# Interface mutations in an antibody Fv against an IclR-type helix-turn-helix protein

## The starting design

The starting design was an antibody Fv modelled against strands, loops and adjoining helical residues of an HTH iclR-type domain-containing protein from Streptosporangiaceae. All structures were computed, and every binding outcome is a prediction from the modelled interface rather than a measurement.

Target sequence: MSQMSHETFDLSPDQAAVFQAVSQLESSADGPGHLPQIAREAGVGPERARQVLDELTRELGLVIAMDDPRNPDEGPFYRVQSLR

Starting design: VH: EVQLQESGPSLVKPSQTLSLTCSVTGDLVSHGISSWIRKFPGNKLEYMGYIRYNGNTSYHPSLKSRISITRDTSKNQYYLQLNSVTTEDTATYYCARQNLEYWGQGTSVTVSS VL: DIVLTQSPATLSVTPGDSVSLSCRASQSVSDELHWYQQKSHESPRLLIKYAAYSASGIPSRFSGSGSGTDFTLSINSVETEDFGMYFCQQTDSWPTTFGGGTKLEIK

Co-folded model of the target and the binder:
């Protein structure tokens, strides 16, 4: 079960779901997730997940987007910001 | 294009307060993470602290008693205040954002009587 | 605080050589190790994040490897614009810290 991290960041429900999906997939045996995996894990549509990932990455700085050279057509994979 | 520019005095006397401004264009200070880093003579880098999108701050423990990082989102600027400076605070000061992906040009500050 | 020890302190090479720069952490930092370049009179530039992932716009001759305590920045076929200082940084533990740097200079 993903941690609800509303205590310091004031996330919307979709932001919290996507953030927790990023965190869970990062810890999984398969490693960090790309957009389709995150959308499925978070229970939101892919376009909404893309929008929320942009918010978490660009606006909030809580998620890091990283290019995946092994799978360039999949777009970036995502990790939780660990600063602090 | 994201640009950061430090401004402030280049000379500060011991015991005074060092105040620096980082002016940001191409991105919003109300987003992400805004940081201050300094480089001492001899090429030693120190991460001084940061302010997050929600205004929360974190400071290097050795500076916590005399550092303040603040912002003005209406001016799209953020600030460093370092109190009670000594000659050991002589360094080049950088503002940087988004996990140090973007850096200002740096501003040289000398603390001397 | 986690201490990052970079070696060698200075590395003298001829353009076209391939080189490796070392960063060793005083305790495991997992993959939370990043590399920066700083040329004379310039600001630092992020090269490699999370041990092995290139930052935007970084030439492919730069690559990183390692995890835990031992990390390497490799430069394949050094170009004249590559000379300068290289720093590692860990973000696993607060305060985040930098290594002492490696100076890459022309032989």
């Amino acid at each position: 079960m993903s941690q609800m991290s509303h205590e310091t960041f004031d996330l919307s429900p979709d932001q919290a779901a996507v953030f927790q999906a990023v965190s869970q997939l990062e810890s999984s045996a398969d490693g960090p997730g790309h957009l389709p995996q995150i959308a499925r894990e978070a229970g939101v549509g892919p376009e909404r997940a893309r929008q929320v990932l942009d918010e978490l990455t660009r606006e909030l700085g809580l998620v890091i987007a990283m290019d995946d050279p092994r799978n360039p057509d999949e777009g970036p994979f995502y990790r939780v910001q660990s600063l602090r | 294009e994201v640009q950061l520019q430090e401004s402030g005095p280049s000379l500060v006397k011991p015991s005074q307060t060092l105040s620096l401004t980082c002016s940001v264009t191409g991105d919003l200070v109300s987003h992400g993470i805004s940081s201050w880093i300094r480089k001492f003579p001899g090429n030693k880098l120190e991460y001084m602290g940061y302010i997050r999108y929600n205004g929360n701050t974190s400071y290097h423990p050795s500076l916590k008693s005399r550092i303040s990082i603040t912002r003005d989102t209406s001016k799209n600027q953020y600030y460093l205040q370092l109190n009670s400076v000594t000659t050991e605070d002589t360094a080049t000061y950088y503002c940087a954002r988004q996990n140090l992906e973007y850096w200002g040009q740096g501003t040289s500050v000398t603390v001397s009587s | 605080d986690i201490v990052l020890t970079q070696s060698p302190a200075t590395l003298s090479v001829t353009p076209g050589d391939s080189v490796s720069l070392s960063c060793r952490a005083s305790q495991s930092v997992s993959d939370e190790l990043h590399w920066y370049q700083q040329k004379s009179h310039e600001s630092p530039r992020l090269l490699i994040k999370y041990a092995a992932y290139s930052a935007s716009g970084i030439p492919s001759r730069f690559s990183g490897s390692g995890s835990g305590t031992d990390f390497t920045l490799s430069i394949n076929s050094v170009e004249t614009e590559d000379f300068g200082m290289y720093f590692c940084q860990q973000t696993d533990s607060w305060p985040t810290t930098f290594g002492g740097g490696t100076k890459l200079e022309i032989k």

Numbering runs sequentially along each chain, and residues without a heavy-chain or light-chain label belong to the target.

Heavy-chain Y53 lay against a hydrophobic patch formed by target F9, L60 and L62. Nearby, heavy-chain H31 rested on E59, and heavy-chain G32 formed a backbone-to-backbone hydrogen bond with the same residue. Toward the target's C-terminus, heavy-chain I33 and Y50 contacted L83, and heavy-chain N99 hydrogen-bonded to Q81. Light-chain Y50 and Y53 together covered the strand residues I64, M66, F77 and R79. Light-chain D31 and E32 formed salt bridges with R79, and the glutamate also hydrogen-bonded to S82.

Each mutant was compared with the parent sequence, meaning the best design up to that point.

## The hydrophobic patch and the strand surface

Compared with the parent sequence, the mutant carrying heavy-chain Y53K and light-chain T96N showed a large loss of predicted affinity. Lysine put a flexible, charged side chain where a ring had covered F9, L60 and L62, whereas light-chain T96 had only grazed L83. The lost ring was the likelier cause, but the mutant could not be placed reliably on the target.

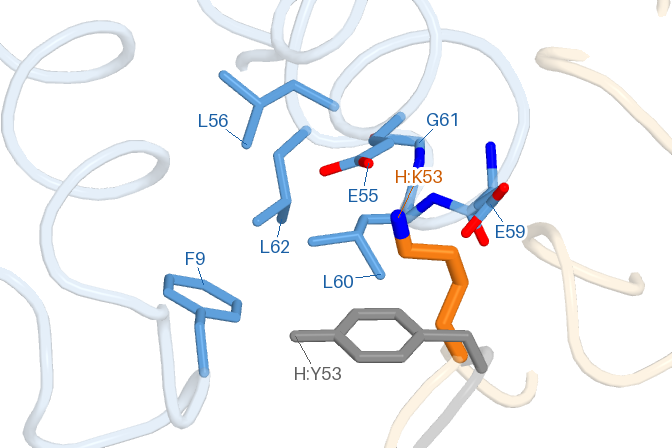
Heavy-chain Y53K laid onto the parent pose near target F9, L60 and L62, with the old side chain gray, the new one orange and target residues blue. Only one of the repeated predictions is pictured each time, with dashes for its possible hydrogen bonds; the text counts only contacts that most of the models share.

With heavy-chain G32S and light-chain Y50I, affinity was predicted to fall sharply. Serine added a side chain where the glycine backbone had bonded to E59, and isoleucine replaced a flat ring lying across I64, M66 and R79. Either could have disturbed the fit, and no dependable bound arrangement emerged to distinguish them.

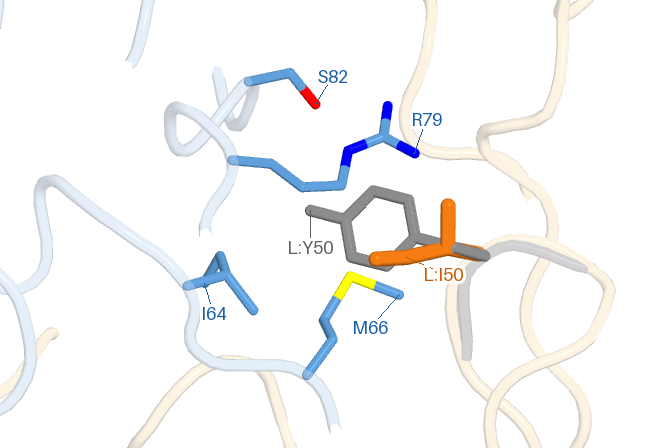
Light-chain Y50I laid onto the parent pose near target I64, M66, R79 and S82.

Heavy-chain Y53L with N56Y was a strongly affinity-reducing change in the model. The asparagine had made no lasting target contact, and the mutant's position on the target was uncertain. Leucine kept the tyrosine site nonpolar, so hydrophobicity alone may have been insufficient at the patch, although the added ring could also have interfered.

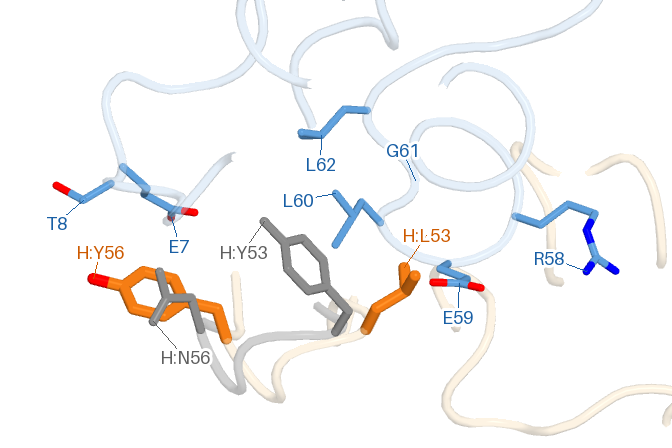
Heavy-chain Y53L and N56Y with target E7, T8, E59, L60 and L62.

The next mutant carried heavy-chain Y53E and light-chain Y53E, and predicted affinity worsened greatly. The heavy-chain ring had covered the F9 patch, and the light-chain ring had covered M66 and F77. No convincing complex formed in the model, plausibly because carboxylates are costly to bury against nonpolar surfaces.

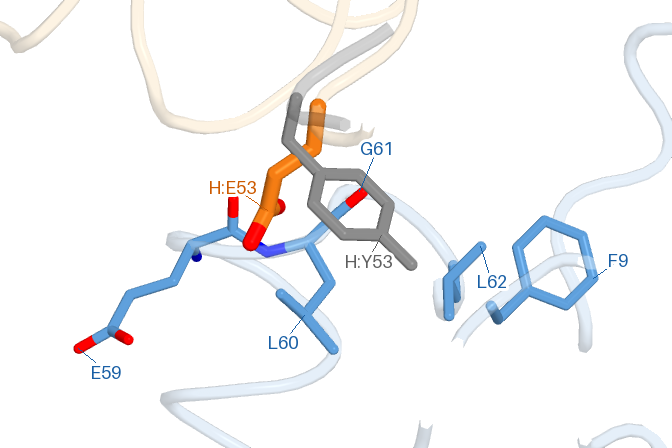
Heavy-chain Y53E laid onto the parent pose near target F9, E59, L60 and L62.

Relative to the parent sequence, still the starting design, heavy-chain Q98G with light-chain Y50F gave a gain in predicted affinity. Phenylalanine retained the contacts with I64, M66 and R79, suggesting that the ring mattered more than its hydroxyl. Glycine gave up a marginal contact with R58, while neighbouring heavy-chain N99 gained contact with I64, perhaps through greater loop flexibility. Neither mutation was tested alone, and both were carried forward.

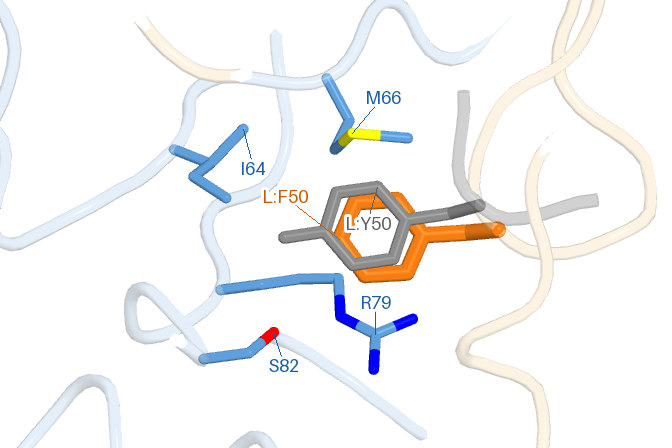
Light-chain Y50F with target I64, M66, R79 and S82.

## Polar contacts and aromatic anchors

With heavy-chain Y53F and light-chain W94E, affinity was expected to fall. Phenylalanine still covered F9, L60 and L62, and glutamate settled against R84, which tryptophan had only brushed. Despite new packing around S82 and L83, heavy-chain Y50 lost contact with L83, heavy-chain R52 lost its hydrogen bond to the L83 backbone, and light-chain E32 lost its bond to S82. These losses may have outweighed the gains.

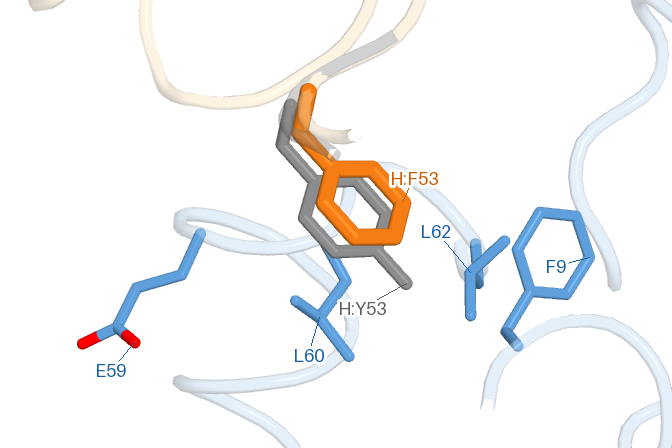
Heavy-chain Y53F with target F9, E59, L60 and L62.

In the modelled complex, heavy-chain N99D with light-chain D92N reduced affinity. The new aspartate stayed against I64 but lost the hydrogen bond to Q81, while the light-chain position remained at the fringe of R84. Gains elsewhere, including a salt bridge from light-chain E32 to R84, apparently did not compensate.

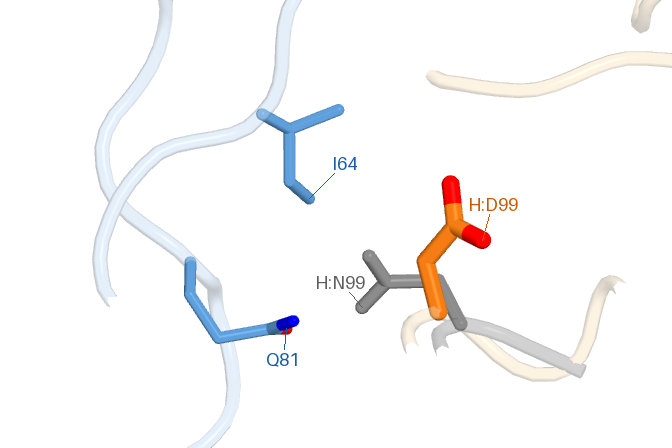
Heavy-chain N99D with target I64 and Q81.

Heavy-chain Y53F and N99D were then combined, and predicted affinity worsened. The ring kept its hydrophobic partners, and aspartate again contacted I64 without bonding to Q81. The missing bond, the missing tyrosine hydroxyl or both could have been responsible.

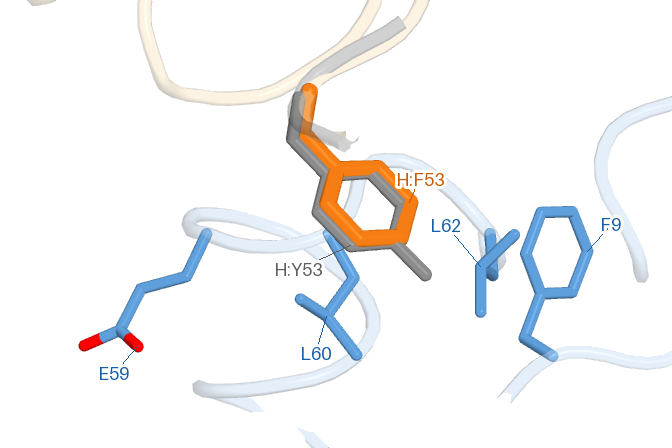
Heavy-chain Y53F beside target F9, E59, L60 and L62.

Against the parent sequence, heavy-chain Y53F with light-chain E32K showed a loss of predicted affinity. Phenylalanine contacted F9 and L60 but no longer L62. Lysine lay against S82, giving up the glutamate's hydrogen bond there and its salt bridge with R79. The charge reversal removed a close approach of like charges at target E26, but probably suited the arginine poorly.

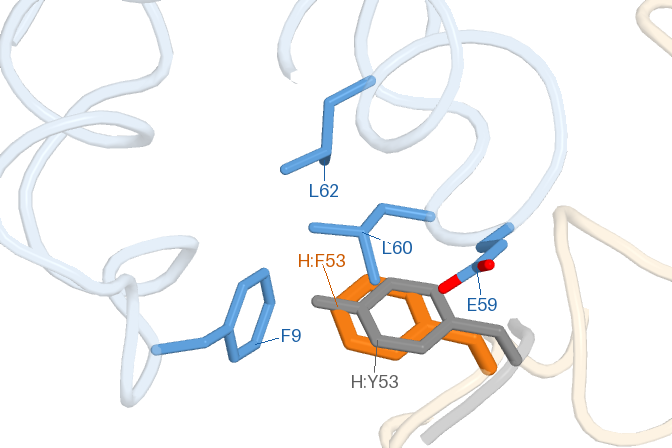
Heavy-chain Y53F and target residues F9, E59, L60 and L62.

With heavy-chain G32D and Y53R, affinity was predicted to drop steeply. No reliable pose was obtained, so the explanation rested on the parent's contacts. Aspartate would bring negative charge beside E59, and arginine would bring positive charge onto the hydrophobic patch.

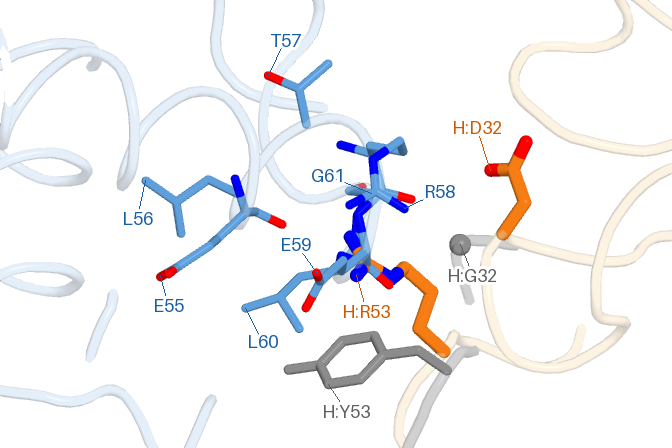
Heavy-chain Y53R and G32D laid onto the parent pose near target R58, E59 and L60.

Heavy-chain G32V with Y53L was computed to be a strongly affinity-reducing change. The mutant had no well-defined placement even though neither mutation added charge. Shape may therefore have mattered, with branched valine crowding the backbone bond to E59 and leucine lacking the ring's broad face for F9, L60 and L62.

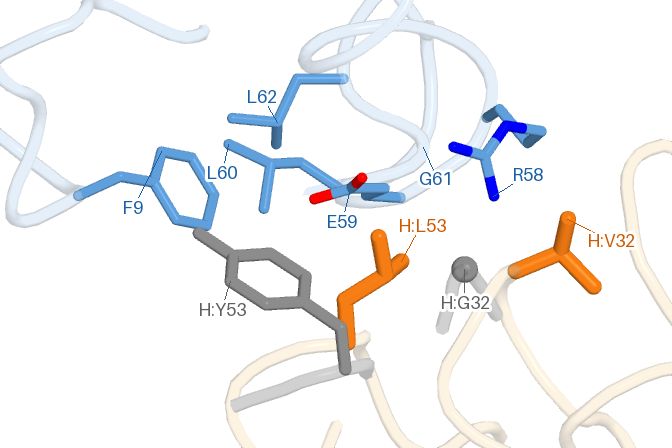
Heavy-chain Y53L and G32V laid onto the parent pose near target F9, E59, L60 and L62.

Another mutant paired heavy-chain Y53N with light-chain Y53W, and predicted affinity worsened greatly. The smaller asparagine retained only L60, while the bulkier tryptophan kept F77 but lost M66. The Fv shifted, losing the contact of heavy-chain R52 with F9 and the hydrogen bond from light-chain T91 to S82. The parent sequence thus remained the heavy-chain Q98G, light-chain Y50F design.

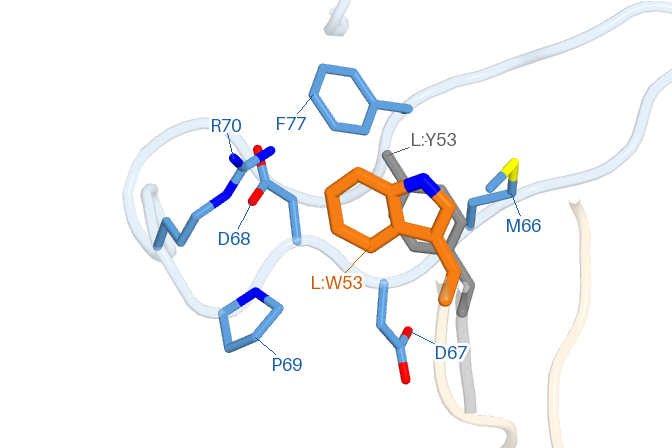
Light-chain Y53W with target M66, F77 and residues D67 to R70.

## The C-terminal tail and the D67 loop

Compared with the parent sequence, heavy-chain N99D with light-chain W94E showed a gain in predicted affinity. Aspartate kept I64 but lost the Q81 bond, and glutamate only grazed R84. Heavy-chain Y47 and L100 gained contact with L83, and light-chain F50 with S82, while light-chain E32 and T91 lost their hydrogen bonds to S82. Each mutation had fared worse with other partners, a dependence on context that the contacts did not clearly explain. Both were carried forward.

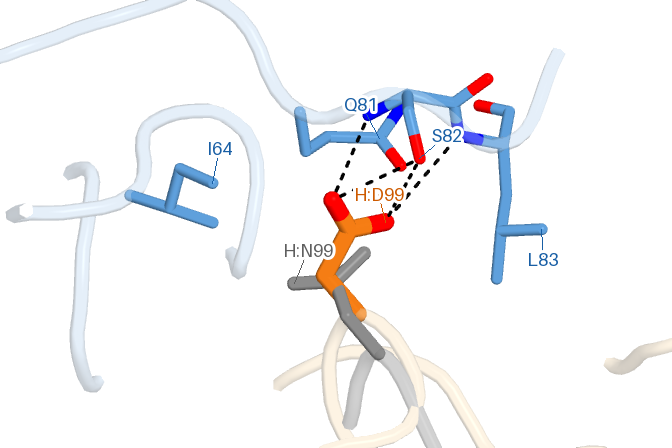
Heavy-chain N99D with target I64, Q81, S82 and L83.

With heavy-chain H31T and light-chain S54Y, affinity was predicted to hold about steady. Threonine rested on E59 as histidine had. Tyrosine replaced an unengaged serine, contacted D67 and P69, and made a backbone-to-backbone hydrogen bond with D67. Losses elsewhere may have cancelled these gains: heavy-chain I33 left L83, light-chain Y53 left F77, and heavy-chain Y53 lost a hydrogen bond to the F9 backbone. Neither mutation was kept.

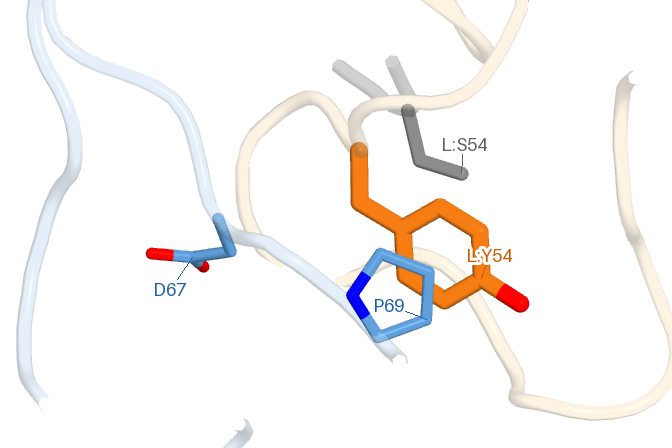
Light-chain S54Y with target D67 and P69.

In the model, heavy-chain D99V with light-chain E32D was strongly affinity-reducing. Valine contacted Q81 as well as I64, and the shorter light-chain acid switched its salt bridge from R84 to R79. Light-chain T91 exchanged a hydrogen bond with R84 for one with S82, and heavy-chain I33 lost L83. A poorer fit to the end of the tail was plausible, though the contacts did not account for so large a loss.

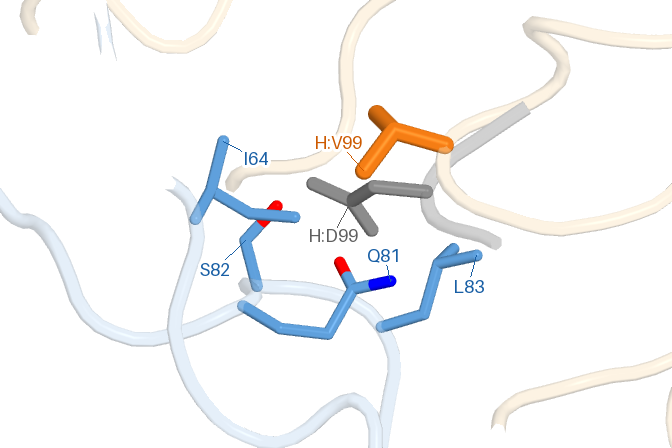
Heavy-chain D99V with target I64, Q81, S82 and L83.

Light-chain D92R and S93M were introduced together, and predicted affinity improved. The aspartate had only skimmed M1, S2 and R84, whereas the arginine residue made a backbone hydrogen bond to R84 despite the nearby like charges. Methionine had no persistent target contact where serine had brushed R84. Light-chain E94 settled against R84, and heavy-chain L100 left L83. Better seating of R84 may have outweighed the repulsion, and both mutations were kept.

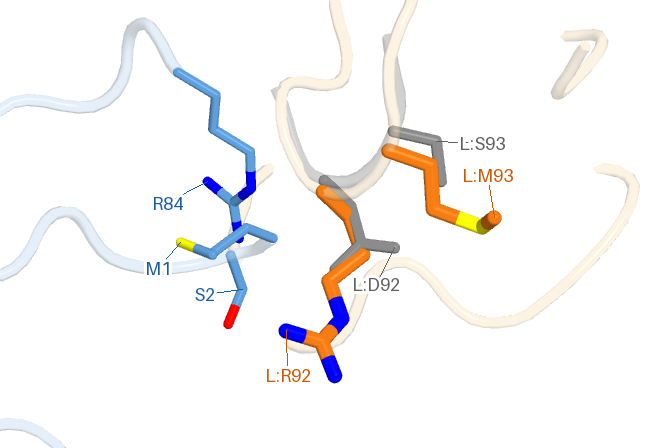
Light-chain D92R and S93M with target M1, S2 and R84.

## The resulting interface

The best design carried heavy-chain Q98G and N99D with light-chain Y50F, D92R, S93M and W94E. Its predicted affinity was far better than that of the starting design, and its interface was modelled with confidence.

Final design: VH: EVQLQESGPSLVKPSQTLSLTCSVTGDLVSHGISSWIRKFPGNKLEYMGYIRYNGNTSYHPSLKSRISITRDTSKNQYYLQLNSVTTEDTATYYCARGDLEYWGQGTSVTVSS VL: DIVLTQSPATLSVTPGDSVSLSCRASQSVSDELHWYQQKSHESPRLLIKFAAYSASGIPSRFSGSGSGTDFTLSINSVETEDFGMYFCQQTRMEPTTFGGGTKLEIK

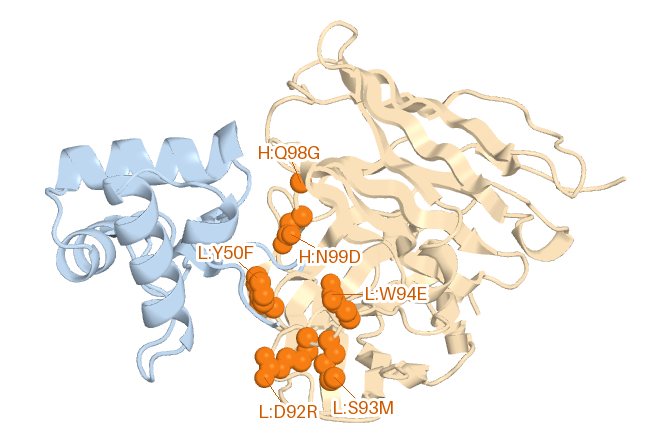
The whole final complex, with the target pale blue, the binder pale orange and side chains that differ from the start as orange spheres.

The predictions favored aromatic rings on both nonpolar surfaces: tyrosine at heavy-chain 53 for F9, L60 and L62, and light-chain F50 and Y53 for I64, M66 and F77. They also favored glycine at heavy-chain 32, with its backbone bonded to E59. Every mutant that altered heavy-chain G32 or Y53 fared worse, although phenylalanine in place of the tyrosine accompanied milder losses.

Around the target's arginines and tail, the models favored acids at light-chain 31 and 32, with aspartate pairing with R79 and glutamate with R84. Light-chain T91 and R92 added backbone hydrogen bonds to R84, and light-chain E94 lay against it. Heavy-chain I33, Y47 and Y50 supplied nonpolar surface for L83. Heavy-chain D99 hydrogen-bonded to S82 in the final model, but was favored only alongside light-chain E94.

The predictions argued against charged or non-aromatic replacements for the rings on the two nonpolar surfaces, added bulk at heavy-chain 32, and charge reversal at light-chain 32. Because all mutations came in pairs, these preferences for single positions remain inferences.